Nanobody designs against an Amycolatopsis tail assembly chaperone

Target, the tail assembly chaperone (possibly one domain of it): MTNTYSLDSLKADLDKEFAPLKLEVAGEELVLRNLMRVGEKDREAVLGALKAVEALNIDEENTSPEDISVLARHIETILVIVTANGKGQKLADAVNGDVALSMRIVELWVEATQPGEAENSPA

Starting nanobody, numbered sequentially along the chain: QVKLQQSGGGLVQPGGSLRLSCAASESILVFSRMGWYRQAPGNQRELVATIMWAGTTKYADSVKGRFTISRDNAKNTVYLQMNNLEPGDTAVYYCNLASLIDLLNSDGYWGQGTQVTVSS

Predicted complex (target, then binder):
Amino acid sequence: MTNTYSLDSLKADLDKEFAPLKLEVAGEELVLRNLMRVGEKDREAVLGALKAVEALNIDEENTSPEDISVLARHIETILVIVTANGKGQKLADAVNGDVALSMRIVELWVEATQPGEAENSPA
Amino acid sequence: QVKLQQSGGGLVQPGGSLRLSCAASESILVFSRMGWYRQAPGNQRELVATIMWAGTTKYADSVKGRFTISRDNAKNTVYLQMNNLEPGDTAVYYCNLASLIDLLNSDGYWGQGTQVTVSS
Repeated sequence: MTNTYSLDSLKADLDKEFAPLKLEVAGEELVLRNLMRVGEKDREAVLGALKAVEALNIDEENTSPEDISVLARHIETILVIVTANGKGQKLADAVNGDVALSMRIVELWVEATQPGEAENSPA
Repeated sequence: QVKLQQSGGGLVQPGGSLRLSCAASESILVFSRMGWYRQAPGNQRELVATIMWAGTTKYADSVKGRFTISRDNAKNTVYLQMNNLEPGDTAVYYCNLASLIDLLNSDGYWGQGTQVTVSS
């Protein structure tokens, strides 16, 4: 048994444990990182944007154009921050203000990067 | 504060169908996730299916093609259509509701549980 590790091998293991969303955009694979792989300042900004979205209290019955505009802005902030390798603006440009598309990407991101808490929840 | 009221379980023969329902006591907000988990005796609770507010779904491999999750946001209700049931589907099924923040904090609301029994 060897306990020798490299930084690259540890990063690869973490990419499996804290999986990203991988999304093809104009022939390029973009990586939307798990929040556990994002630095503390950026993670706090993402959490702040998520809280701002919740505070809008958008549901099926209470949705205004102004609230949708605020929602879309926070979603774009989240997507730009979590996209690896400085490619956040490429993703934002490709979405191009399409709120429905941006919402679907956030949902996919949440489902792909969700910790396994539901599988390991105590009974 | 949020209460989840489940219904629709029961006893069914292999190959049969059941539909589970879960109604939330409050409005369902954007980006919330609703879902179904199940727990058989002696096992850990496992994901069955989830659906996000705008319709993004996820299924456990063991139920793909047999189960269909859907939600009606106006009625604050999630449904699980279970077809071609097998004895291995026997479990207590739990409804779950979580906001984006709840998901990140391993938090959320759970229904009371509904027994599904598939008996040969």

All structures and binding outcomes below were predicted from modeled interfaces, and none was measured.

1. Should Arg33Asn + Ala54Lys + Ser99Tyr be made, the prediction was that recognition of the target would deteriorate sharply. Originally, binder Arg33 formed a salt bridge with target Glu111, the Ala54 backbone hydrogen-bonded to target Arg104 and Glu107, and Ser99 bonded to target Glu54. The design could not be placed reliably, so the responsible edit remained unknown. The starting nanobody stayed the parent sequence.

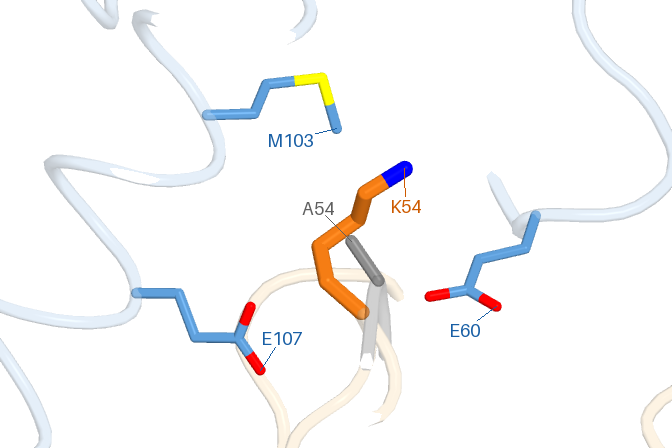
Ala54Lys near target Glu60, Met103 and Glu107, with the old side chain gray, the new one orange and target residues blue. These views use one predicted model apiece and draw its polar contacts as dashes; the text goes by what most predictions agree on, which may be fewer bonds.

2. In the Ala98Arg variant, the modeled interaction was weakened. Ala98, in CDR3, had no lasting partner, and arginine only grazed target Gln114. Although contacts formed elsewhere, CDR1 residues Ser27 and Phe31 lost target Asp59 and Glu107, respectively, perhaps because accommodating the long side chain disturbed the fit. The edit was dropped.

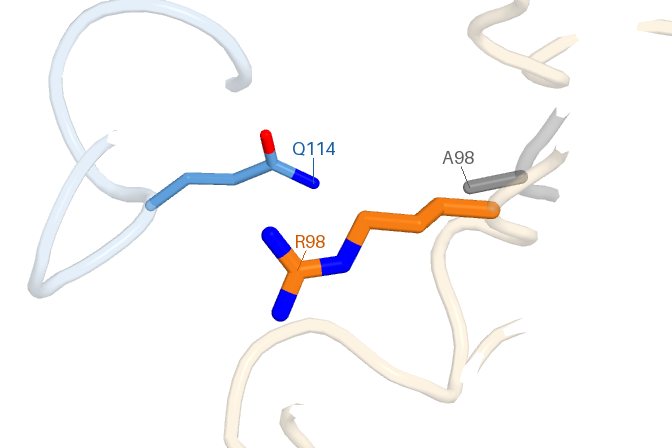
Ala98Arg beside target Gln114.

3. My read on Phe31Lys + Arg33Ser + Leu100Arg was a probable loss in predicted affinity. Binder Phe31 had rested in a largely hydrophobic target patch of Val53, Leu71, Ile75, Met103 and Val106, whereas lysine turned to target Glu54. The pose shifted, and Arg100 in CDR3 took over the salt bridge to target Glu111 that Ser33 could not make. A charged group probably suited the patch poorly, though no edit was isolated. The parent sequence stood.

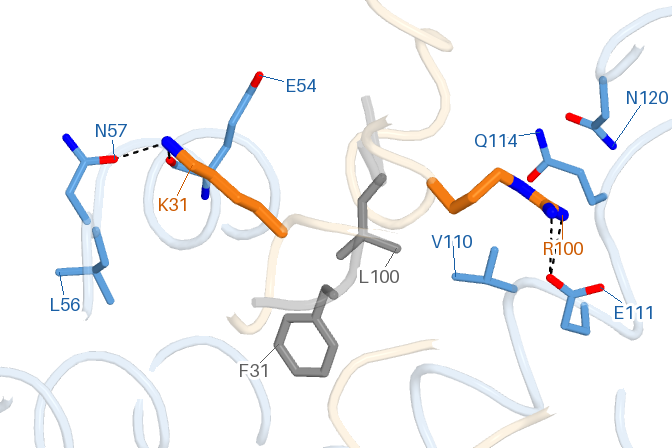
Phe31Lys and Leu100Arg with target residues including Glu54, Val110 and Glu111.

4. In silico, Leu29Ile + Met52Arg + Gly55Leu lowered affinity greatly, and the design was discarded. Binder Leu29 had touched target Asn57, while in CDR2 Met52 lay across target Glu107, Val110 and Glu111 and Gly55 skimmed Glu107. Crowding in CDR2 was plausible, but there was no dependable structure to show it.

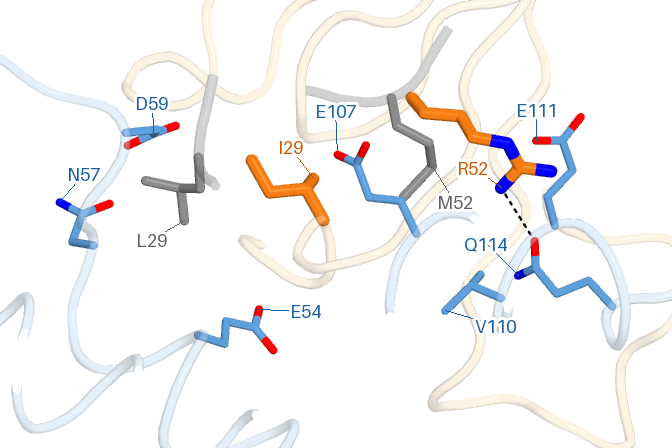
Met52Arg and Leu29Ile with target residues including Asn57, Glu107 and Val110.

5. Incorporating Val30Ile was predicted to leave affinity about the same. This CDR1 residue kept its backbone hydrogen bond and packing with target Ile58, and the larger side chain also reached target Leu71. The extra methyl group apparently fitted without adding much, and the parent sequence was retained.

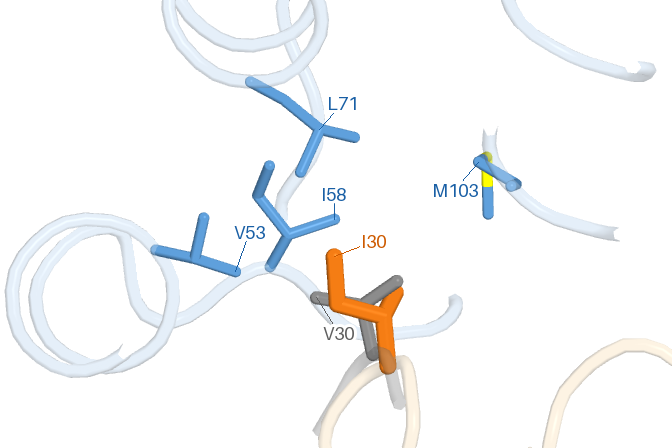
Val30Ile among target Val53, Ile58, Leu71 and Met103.

6. Should Ser99Gly + Leu100Tyr + Leu104Phe be made in CDR3, recognition was expected to deteriorate. Tyr100 kept target Leu50 and Val110 and bonded to Glu107, while Phe104 kept target Leu35 and added Gln114. However, binder position 99 lost its hydrogen bond to target Glu54, as did binder Val30 to target Ile58. The new aromatic contacts apparently did not repay these losses, and the design was set aside.

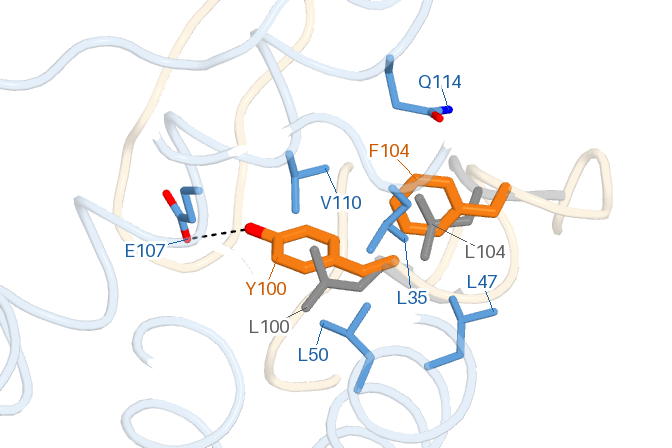
Leu104Phe and Leu100Tyr with target residues including Leu35, Leu50, Glu107 and Gln114.

7. In the Leu29His + Ala54Gly + Leu100Ala variant, the computed interaction was strengthened. Binder position 29 moved from target Asn57 to Glu54. Gly54 kept the backbone bond to target Glu107 but not Arg104, and Ala100 still met target Leu50 and Val110. The binder's framework residues Tyr37 and Leu47 gained target Glu117, while some contacts with target Ile58 and Asp59 disappeared. Smaller side chains may have let the nanobody settle differently, but no single edit could be credited. This became the parent sequence.

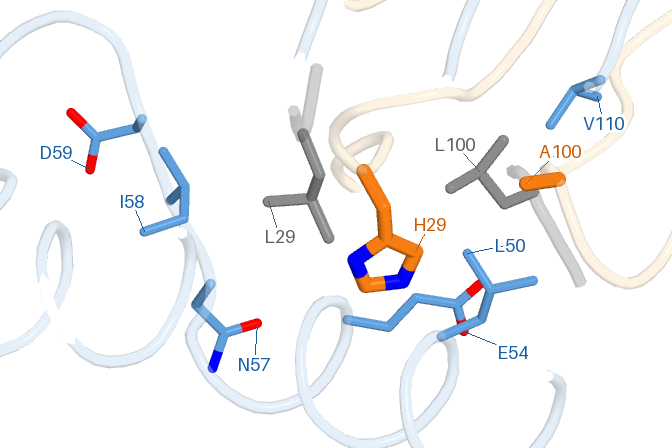
Leu100Ala and Leu29His with target residues including Leu50, Glu54, Asn57 and Val110.

8. For Arg33Leu, my reading of the prediction was a probable loss in affinity. Arg33, in CDR1, had bridged target Glu111 and Glu117, whereas leucine found no stable partner, and the framework contacts with Glu117 also lapsed. Removing the positive charge beside two carboxylates, with little in return, likely explained the result. Arginine was kept.

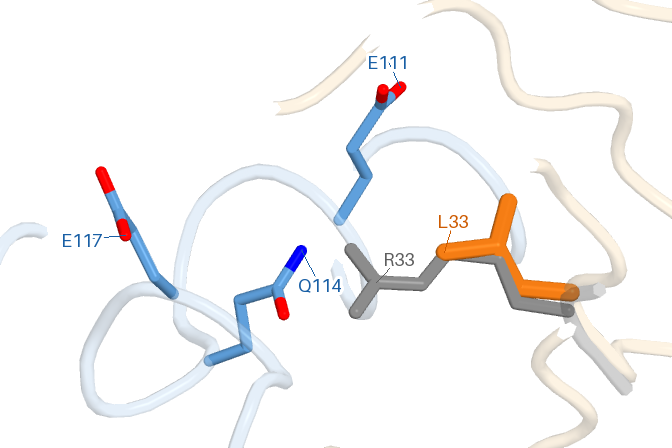
Arg33Leu near target Glu111, Gln114 and Glu117.

9. In silico, Thr50Pro + Leu104Ile + Ser106Thr left affinity essentially unaltered. Pro50 in CDR2 and Thr106 in CDR3 made fuller contact with target Glu111 and Pro115, respectively. Ile104 held target Leu35 and exchanged target Trp109 for Leu47. The framework lost target Glu117, so gains and losses may have cancelled. The parent sequence was unchanged.

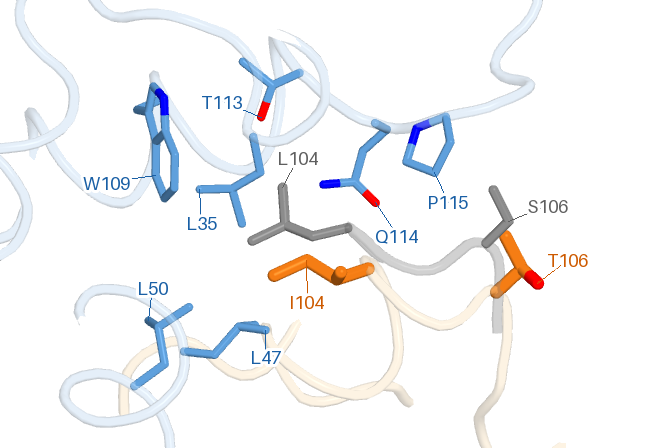
Leu104Ile and Ser106Thr with target residues including Leu35, Leu47, Trp109 and Pro115.

10. Incorporating Phe31Ile + Arg33Val + Gly108Thr made no real difference to predicted affinity. In a shifted pose, Ile31 covered only Val53 and Val106 of the target's hydrophobic patch. Val33 replaced the salt bridges with packing against target Glu107, Val110 and Glu111, and Thr108 in CDR3 reached target Pro115. New packing seemed able to offset the missing arginine in this combination, but the edits were not carried forward.

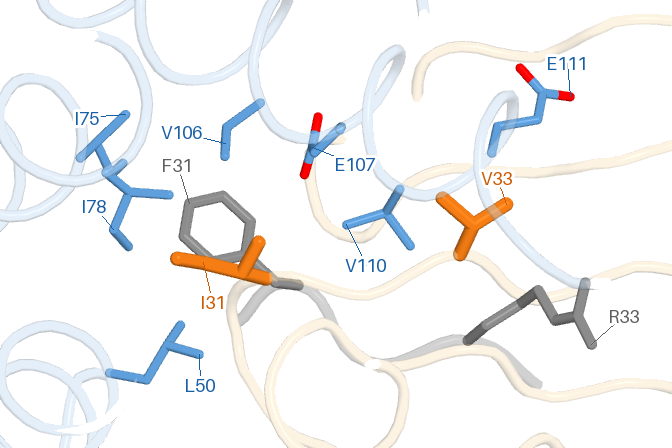
Phe31Ile and Arg33Val with target residues including Ile75, Val106, Val110 and Glu111.

11. Should Ile101Ser be made, recognition was predicted to improve. Ile101, in CDR3, had leaned on target Leu50 and Lys51. Serine preserved both contacts and hydrogen-bonded to target Glu54 through its backbone and its hydroxyl. A small donor probably suited this partly charged helix face better than a branched hydrocarbon did. The design became the parent sequence.

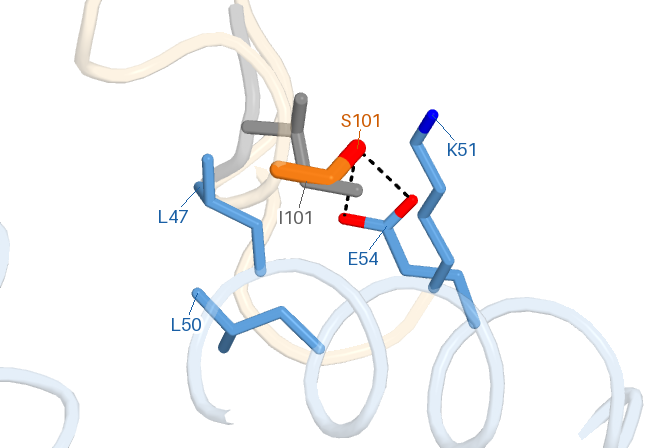
Ile101Ser beside target Leu47, Leu50, Lys51 and Glu54.

12. In the His29Leu + Trp53Arg + Ser101Pro variant, the predicted interaction was severely weakened, and no trustworthy pose emerged. Binder His29 and Ser101 had both bonded to target Glu54, and Trp53 had covered target Ile58, Asp59 and Met103. Leucine lacks a side-chain donor and proline lacks even a backbone NH, so losing the Glu54 bonds may have contributed. The design was discarded.

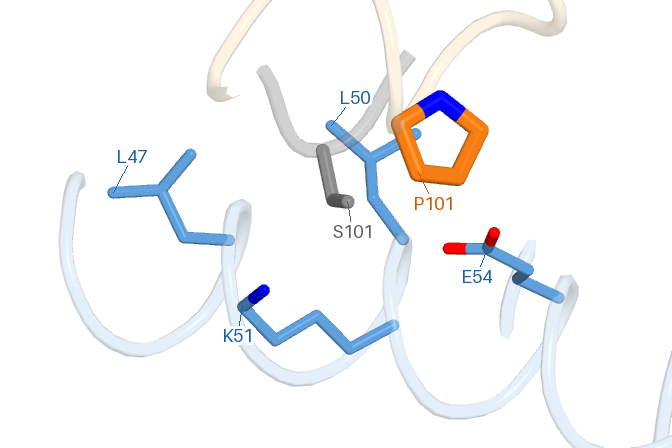
Ser101Pro beside target Leu47, Leu50, Lys51 and Glu54.

13. My read on Trp53Arg alone was a likely drop in computed affinity. In CDR2, arginine traded the tryptophan's packing for a hydrogen bond to the backbone of target Ile58 and a salt bridge with target Glu60. Binder Thr50 also lost its bond to target Glu111. The new polar contacts apparently could not replace a broad aromatic surface, and tryptophan stayed.

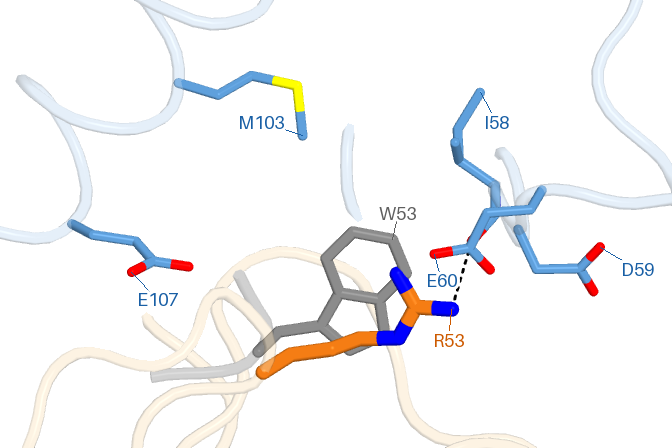
Trp53Arg with target residues including Ile58, Asp59, Glu60 and Met103.

14. In silico, Val30Ile + Ala98Arg + Ser99Asn raised affinity. Ile30 added target Leu71 to its contacts with Val53 and Ile58. Arg98 now hydrogen-bonded to target Gln114 and lay against Pro115, while Asn99, like the serine it replaced, only brushed target Glu54. On the starting sequence, Val30Ile had been neutral and Ala98Arg unfavorable, so the gain may have depended on the combination or on the intervening edits. All three entered the parent sequence.

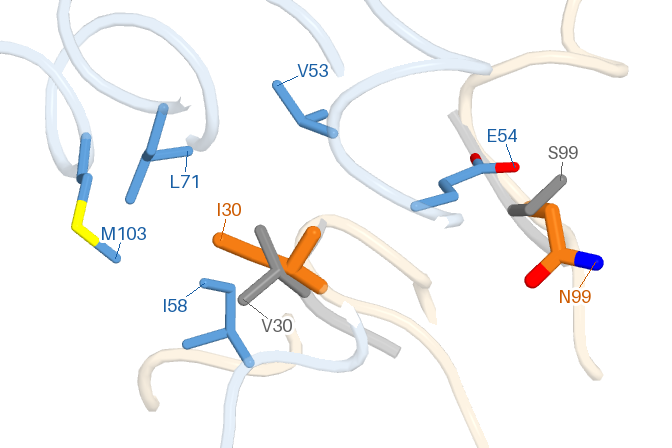
Val30Ile and Ser99Asn with target residues including Val53, Glu54, Ile58 and Leu71.

15. Incorporating Gly54Leu + Leu103Ile + Leu104Ile was not expected to alter affinity appreciably. Leu54 kept the backbone bond to target Glu107 and added packing there and on target Met103 and Arg104. Ile103 moved from target Gln114 to Val110 and Thr113, and Ile104 added target Leu47. The contacts did not explain why this extra packing brought no benefit. The parent sequence was kept.

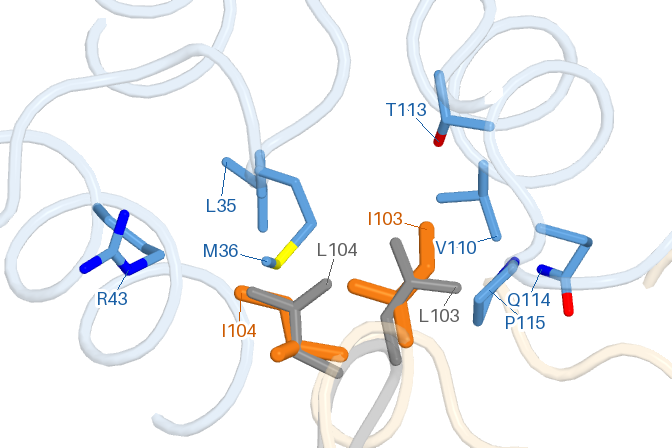
Leu103Ile and Leu104Ile with target residues including Leu35, Met36, Val110 and Thr113.

Design 14 was the best overall, with a confidently modeled interface and far better predicted binding than the start. It carried Leu29His + Val30Ile + Ala54Gly + Ala98Arg + Ser99Asn + Leu100Ala + Ile101Ser.

Final sequence: QVKLQQSGGGLVQPGGSLRLSCAASESIHIFSRMGWYRQAPGNQRELVATIMWGGTTKYADSVKGRFTISRDNAKNTVYLQMNNLEPGDTAVYYCNLRNASDLLNSDGYWGQGTQVTVSS

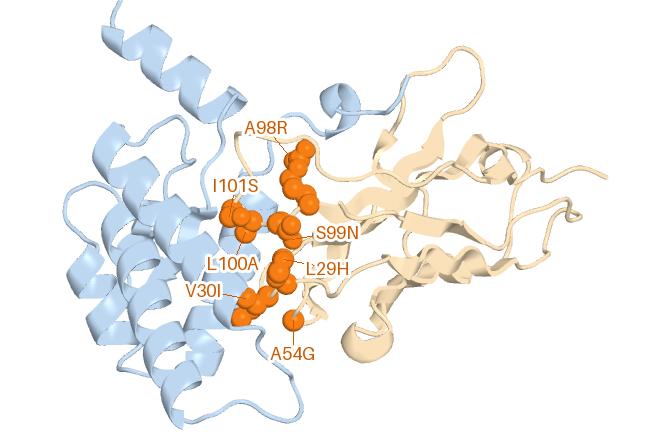
The whole final complex, with the target pale blue, the binder pale orange and side chains that differ from the start as orange spheres.

The predictions favored a binder that covered the target's hydrophobic patches and gave its glutamates polar partners. Binder Ile30 and Phe31 supplied nonpolar bulk around target Val53, Leu71, Ile75 and Val106, aromatic Trp53 covered target Ile58, and Met52 lay on target Val110. Aliphatic Leu104 reached target Leu35 and Met36, and isoleucine was tolerated there in combinations.

On the polar side, the predictions favored Arg33 between target Glu111 and Glu117, with binder Thr50 and Lys58 also engaging Glu111, and binder Gly54 and Thr56 bonding to target Glu107. Target Glu54 was met by binder His29, the Ala100 backbone and a small donor at 101, where serine gave the only gain traced to a single edit. Arg98 at target Gln114 was favored only as part of a combination.

The clearest things to avoid were arginine in place of binder Trp53 and removal of Arg33 without compensating packing. Lysine at binder position 31 or 54, arginine at 52, arginine or tyrosine at 100 and proline at 101 appeared only in disfavored combinations, so their individual costs remained uncertain. Added contacts alone did not reliably raise predicted affinity, as they often came with losses elsewhere in the interface.